Refining a nanobody against a Rhizobium MarR family regulator

The target is a MarR family winged helix-turn-helix transcriptional regulator from an unclassified Rhizobium.

Target sequence: MSQSLYDQMNLLTRKVRKVFDHHARARGITLARGRLLRLLGAASEGLPQNVIAQEIEVEGPTLVRMLDGLEAQGYLFRESDPGDRRVKLVRLTEEGRRQSAEVEALAQAFRARLQEGLAPEDVAAFERVIVMMSKNVEALA

Starting nanobody, numbered sequentially along the chain: QVQLQESGGGLVQPGGSLRLSCAASGSILSNYLVGWYRQPPGKQREWVATIITGGRTFYADSVKGRFAISRDNAKNTVYLQMNDLKPEDTAVYYCNALRSYTESWGQGTQVTVSS

Every structure and binding outcome here comes from computation rather than measurement.

The first design carries Ile52→Leu + Leu98→Ala + Tyr101→Phe and is predicted to bind much more weakly than the starting nanobody, which remains the parent sequence. In CDR3, Leu98 rests against target Leu39, Ala42, Ala43 and Leu47, whereas the short alanine reaches only Ala42. Leu52 and Phe101 keep their predecessors' partners, but the binder loses hydrogen bonds from Thr53 to target Glu55 and a salt bridge from Arg45 to target Glu45. Both nonpolar and polar losses may contribute.

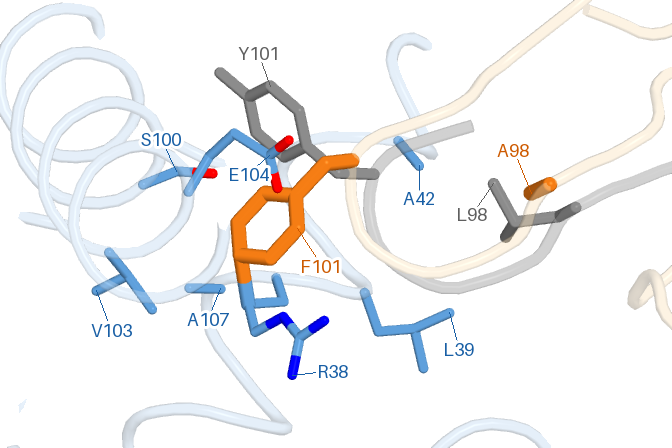
Tyr101→Phe and Leu98→Ala near target Arg38, Leu39, Ala42 and Glu104, with old side chains gray, new ones orange and target residues blue. Dashes in these pictures mark polar contacts in a single prediction; the text goes by what most predictions agree on, which may be fewer bonds.

With Ser100→Ala + Tyr101→Asn in CDR3, predicted affinity decreases sharply. Binder Ser100 only grazes target Arg38, while Tyr101 lies against target Arg38 and Glu104. Losing the aromatic ring is the likelier cause, though the design cannot be placed reliably enough to show its new contacts.

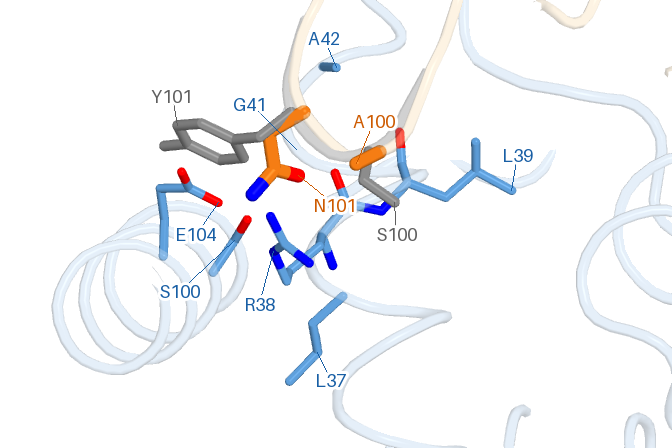
Tyr101→Asn and Ser100→Ala, overlaid on the parent pose, near target Arg38, Ala42 and Glu104.

For Ser30→Asn + Phe58→Trp + Tyr101→Trp, the predicted effect is strongly negative. In the parent, Ser30 in CDR1 hydrogen-bonds to target Glu138, and Phe58 in CDR2 covers target Asn50, Val51 and Gln54. Two bulky tryptophans may be hard to fit against the target helices, but no dependable binding geometry emerges to check this.

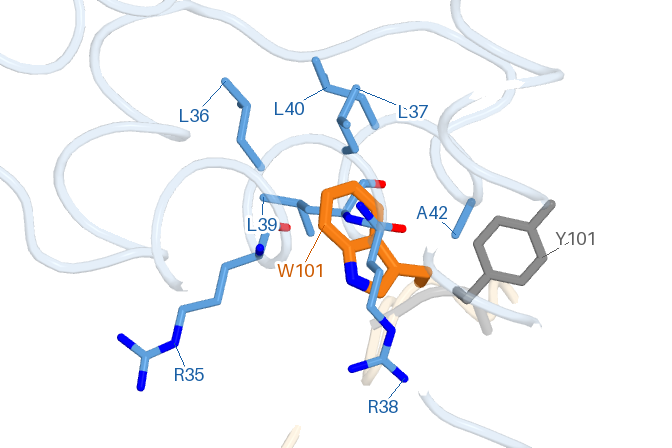
Tyr101→Trp, overlaid on the parent pose, beside target Arg35, Arg38, Leu39 and Ala42.

Next comes Phe58→Asn + Ser100→Gly + Thr102→Ser, and predicted affinity increases. Asn58 keeps the contact with target Val51 and adds hydrogen bonds to target Asn50 and Gln54, whose amides are natural partners for another amide. The two replaced CDR3 residues only skim the surface, although Tyr101 between them gains a hydrogen bond to target Ser100. These gains seem to outweigh losses that include the binder's Arg45 salt bridge, but no single replacement can take the credit. This design becomes the parent sequence.

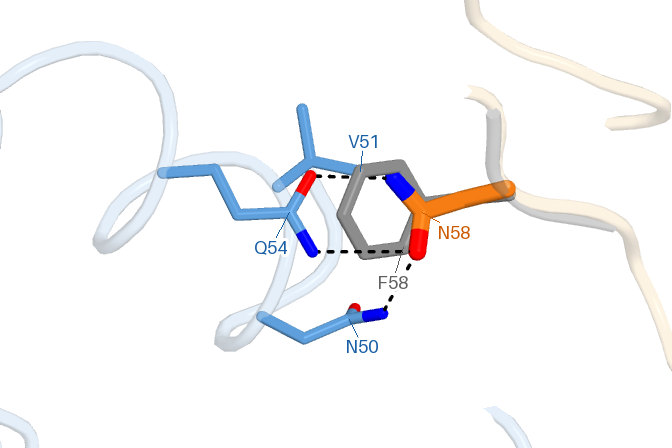
Phe58→Asn beside target Asn50, Val51 and Gln54.

The design with Asn31→His + Thr53→Glu + Tyr101→Phe is predicted to bind more weakly. His31 gains a hydrogen bond to target Ser134, where Asn31 has no stable contact. However, Glu53 gives up threonine's hydrogen bonds to target Glu55 and brings a like charge near it. Phe101, lacking the hydroxyl, also loses the hydrogen bond to target Ser100.

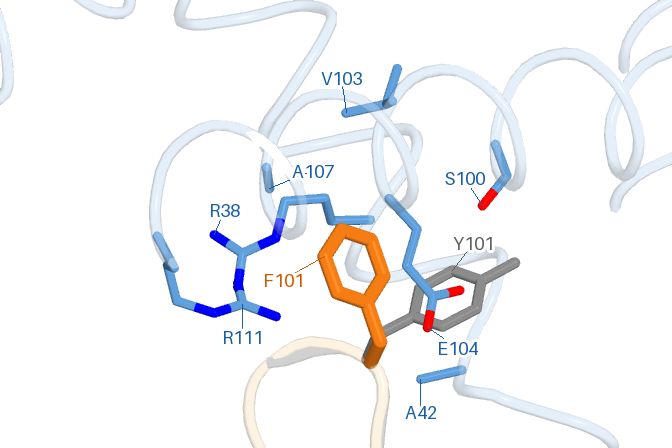
Tyr101→Phe among target Arg38, Ser100 and Glu104.

Arg56→Asn + Asn58→Phe has a large negative predicted effect, and the resulting pose is uncertain. In the parent, Arg56 leans on target Gln54, while Asn58 hydrogen-bonds to that residue and to target Asn50. Phenylalanine cannot make those bonds, yet the starting nanobody accommodates it, so its return is probably only part of the explanation.

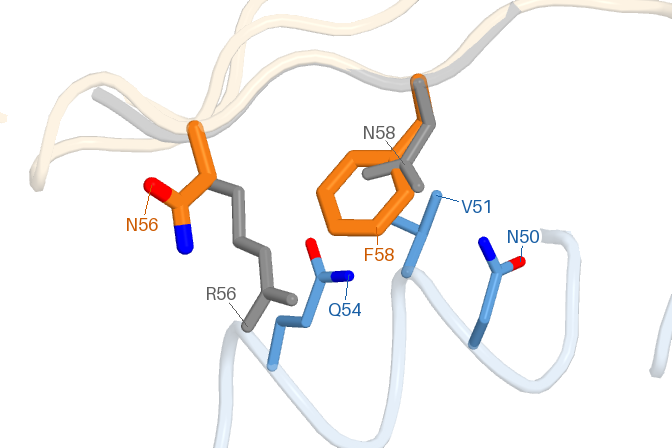
Asn58→Phe and Arg56→Asn, overlaid on the parent pose, near target Asn50, Val51 and Gln54.

With Leu98→Ile + Arg99→Gly in CDR3, predicted affinity is higher. Leu98 touches target Ala42, Ala43 and Leu47, but Ile98 keeps only Ala43, and neither residue at binder position 99 makes a lasting contact. The local contacts therefore do not explain the gain. Elsewhere, Arg45 recovers its salt bridge to target Glu45 and Ile52 reaches target Glu55, perhaps because the altered loop lets the binder settle differently. Both replacements enter the parent sequence.

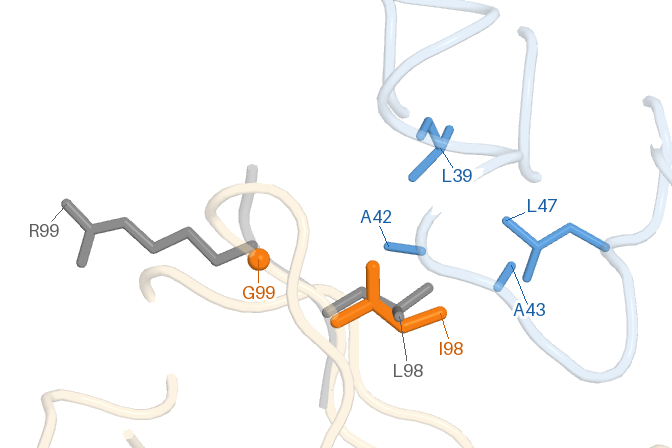
Leu98→Ile and Arg99→Gly near target Leu39, Ala42, Ala43 and Leu47.

Ile28→Leu + Ile52→Thr leaves predicted affinity about the same, so the parent sequence stays. In CDR1, Leu28 keeps the contact with target Lys135 but lets go of target Val131. In CDR2, the smaller Thr52 only brushes target Gln54 and Glu55, where isoleucine sits closely. The lost packing appears to be dispensable.

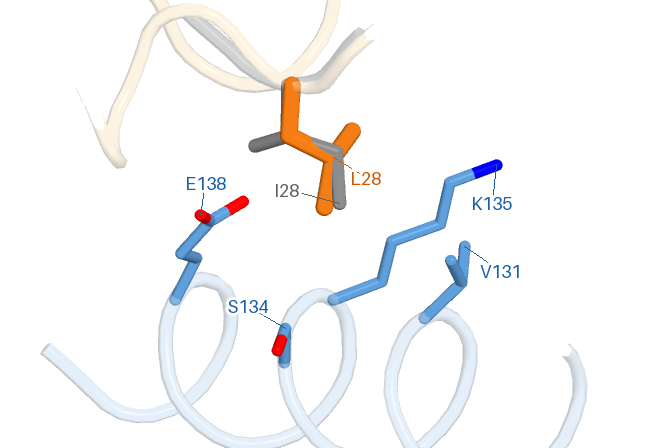
Ile28→Leu beside target Val131, Ser134, Lys135 and Glu138.

After Ile28→Val + Leu33→Ile + Ser102→Gly, predicted affinity is lower. The shorter Val28 loses both target Val131 and Lys135, and Ile33 trades target Leu47 for Leu39. Binder position 102 stays marginal, while Tyr101 loses its contact with target Arg38. Thinner packing at several sites plausibly adds up.

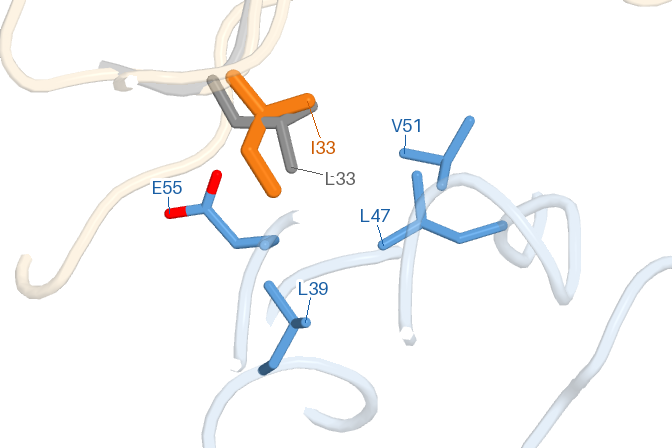
Leu33→Ile among target Leu39, Leu47, Val51 and Glu55.

The nanobody with Leu29→Val + Arg56→Ser is predicted to bind far more weakly and has no trustworthy placement on the target. Leu29 makes no steady target contact in the parent, and Arg56 lies against target Gln54. Shortening the arginine could cost that contact, but this hardly explains so large a drop.

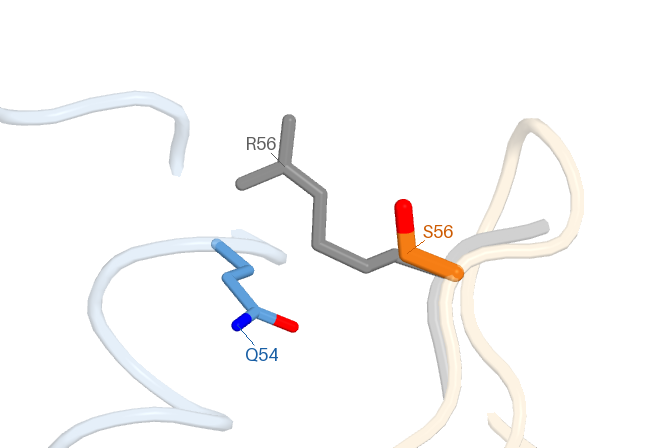
Arg56→Ser, overlaid on the parent pose, beside target Gln54.

For Ile28→Leu + Arg56→Ser, the predicted effect is roughly neutral, and neither replacement is kept. Leu28 again holds target Lys135 alone, and Ser56 scarcely reaches target Gln54. Serine is thus tolerated here, which suggests that the previous drop involves Val29 or the particular pairing.

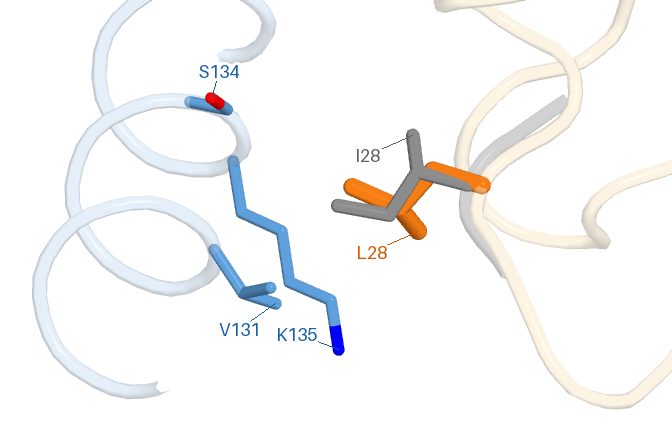
Ile28→Leu near target Val131, Ser134 and Lys135.

With Ile28→Leu + Leu33→Tyr + Thr50→Phe, predicted affinity decreases steeply. Tyr33 keeps target Leu47 but exchanges target Glu55 for Val51. Phe50 retains threonine's contact with that same valine and extends to target Pro48, while framework Trp47 and Gln44 lose their contacts with target Pro48 and Pro82, respectively. Since Leu28 is tolerated in other designs, the two new rings probably crowd the middle of the interface.

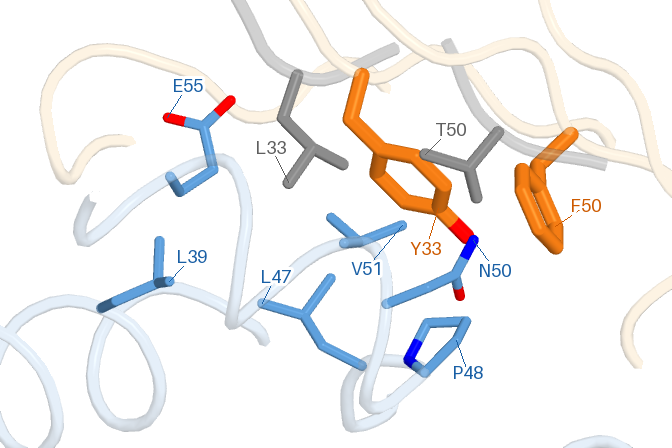
Leu33→Tyr and Thr50→Phe near target Leu47, Pro48, Val51 and Glu55.

Ser30→Tyr + Leu33→Ile makes little difference to predicted affinity and is not carried forward. Tyr30 replaces serine's hydrogen bond to target Glu138 with a bond and packing at target Ser134. Ile33 loses target Leu47, which binder Ile98 picks up. These exchanges may roughly offset the contacts lost elsewhere.

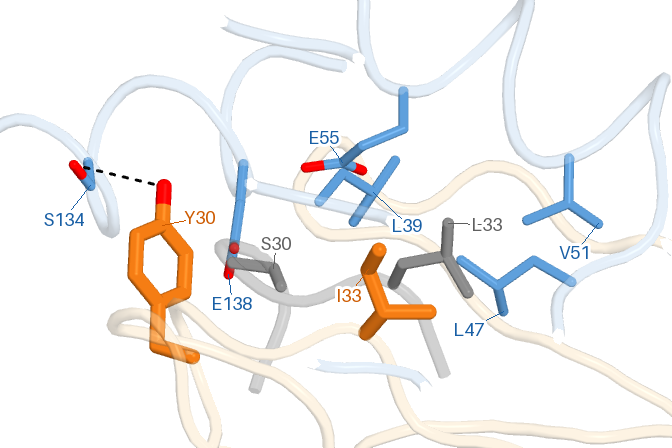
Leu33→Ile and Ser30→Tyr with target Leu47, Glu55, Ser134 and Glu138.

Ile98→Leu + Tyr101→Asp has a negative predicted effect. Leu98 regains target Ala42 and Leu47, although binder Leu33 loses the latter. Asp101 gives up tyrosine's packing against target Arg38 and Gly41 and its hydrogen bonds to target Ser100 and the Ala101 backbone. It also puts a negative charge beside target Glu104, where repulsion is likely.

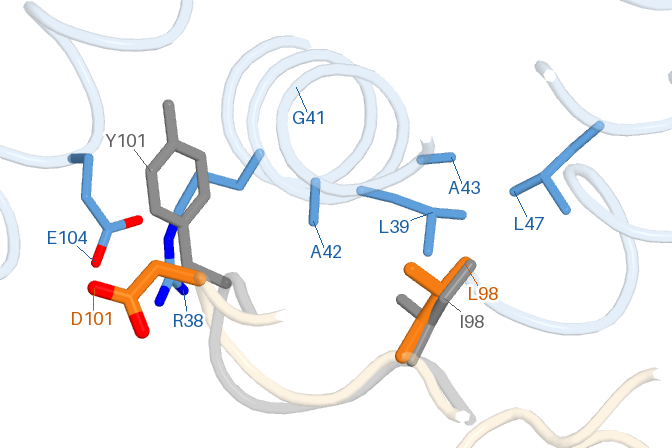
Tyr101→Asp and Ile98→Leu near target Arg38, Ala42, Leu47 and Glu104.

The design with Ile28→Leu + Leu29→Val + Ile52→Thr is predicted to bind more tightly and becomes the parent sequence. As before, Leu28 keeps target Lys135 and Thr52 loosens its contact with target Gln54 and Glu55. That pair alone is neutral on the same parent, so adding Val29 makes the difference. It has no stable target contact, and the only gain is Tyr101 settling against target Ser100. An indirect effect on CDR1 shape is possible, but it would depend on context, given how poorly Val29 fares with Ser56.

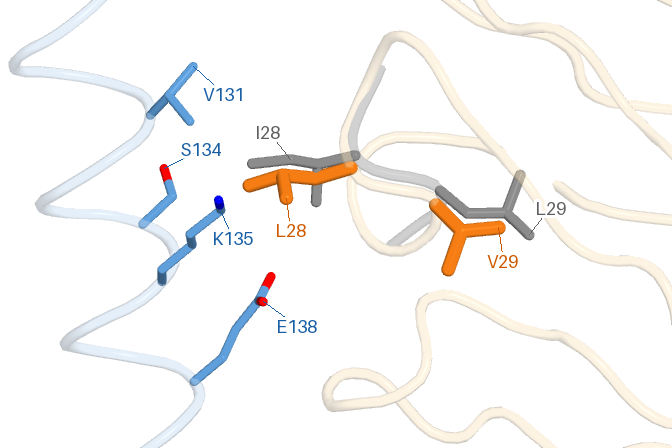
Ile28→Leu and Leu29→Val near target Val131, Ser134, Lys135 and Glu138.

With Thr53→Lys + Asn58→Leu + Ile98→Gly, predicted affinity is much lower. Despite its complementary charge, Lys53 keeps only the backbone hydrogen bond to target Glu55. Leu58 touches target Asn50 and Gln54 but cannot reproduce asparagine's hydrogen bonds, and Gly98 loses target Ala43. The binder also shifts, and the salt bridge from Arg45 to target Glu45 breaks. Any of the three replacements could contribute.

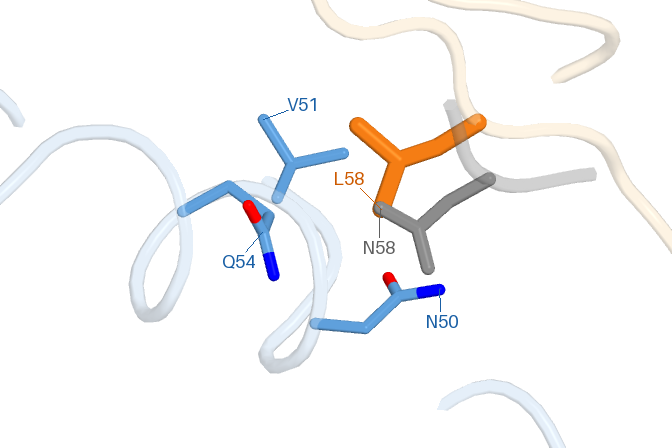
Asn58→Leu beside target Asn50, Val51 and Gln54.

The best design overall carries Ile28→Leu + Leu29→Val + Ile52→Thr + Phe58→Asn + Leu98→Ile + Arg99→Gly + Ser100→Gly + Thr102→Ser. Its predicted affinity is far higher than that of the starting nanobody, and its interface is modelled with confidence.

Final sequence: QVQLQESGGGLVQPGGSLRLSCAASGSLVSNYLVGWYRQPPGKQREWVATITTGGRTNYADSVKGRFAISRDNAKNTVYLQMNDLKPEDTAVYYCNAIGGYSESWGQGTQVTVSS

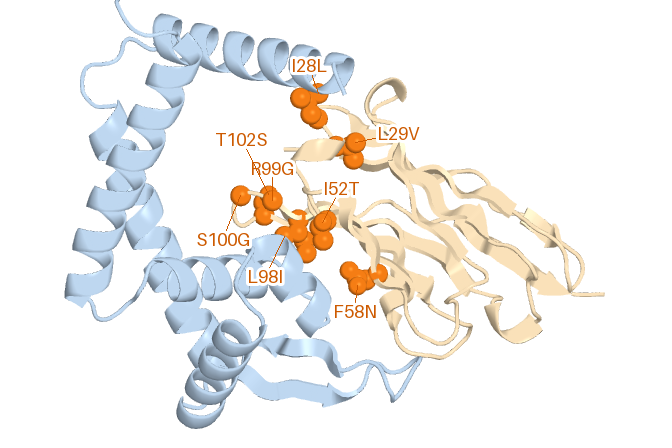
The final complex, with the target pale blue, the binder pale orange and side chains that differ from the start as orange spheres.

Against this target, the predictions favor compact, neutral hydrogen-bonding residues in CDR2: Thr53 facing target Glu55, and Asn58 facing target Asn50 and Gln54. In CDR3 they favor Tyr101, which combines packing against target Arg38 and Glu104 with hydrogen bonding, and an aliphatic residue at position 98 beside target Ala43. Modestly sized Leu33 and Thr50 suit the patch around target Leu47 and Val51, while leucine or isoleucine at position 28 reaches target Lys135. Glycines at binder positions 99 and 100 both accompany predicted gains.

Residues that are never replaced carry much of the remaining modelled interface. Binder Arg45 and Asp61 form salt bridges with target Glu45 and Arg86, respectively, Trp47 lies on target Pro48 and Val87, and Glu103 hydrogen-bonds to target Ser44.

In the binder, the predictions disfavor a charge at position 53, a hydrophobic residue in place of Asn58, alanine or glycine at 98, paired aromatic rings at 33 and 50, and every tested substitute for Tyr101. Positions 30, 52 and 56 accept some change, depending on what accompanies it. Because all these preferences come from combined replacements, each is best checked again in the sequence where it will be used.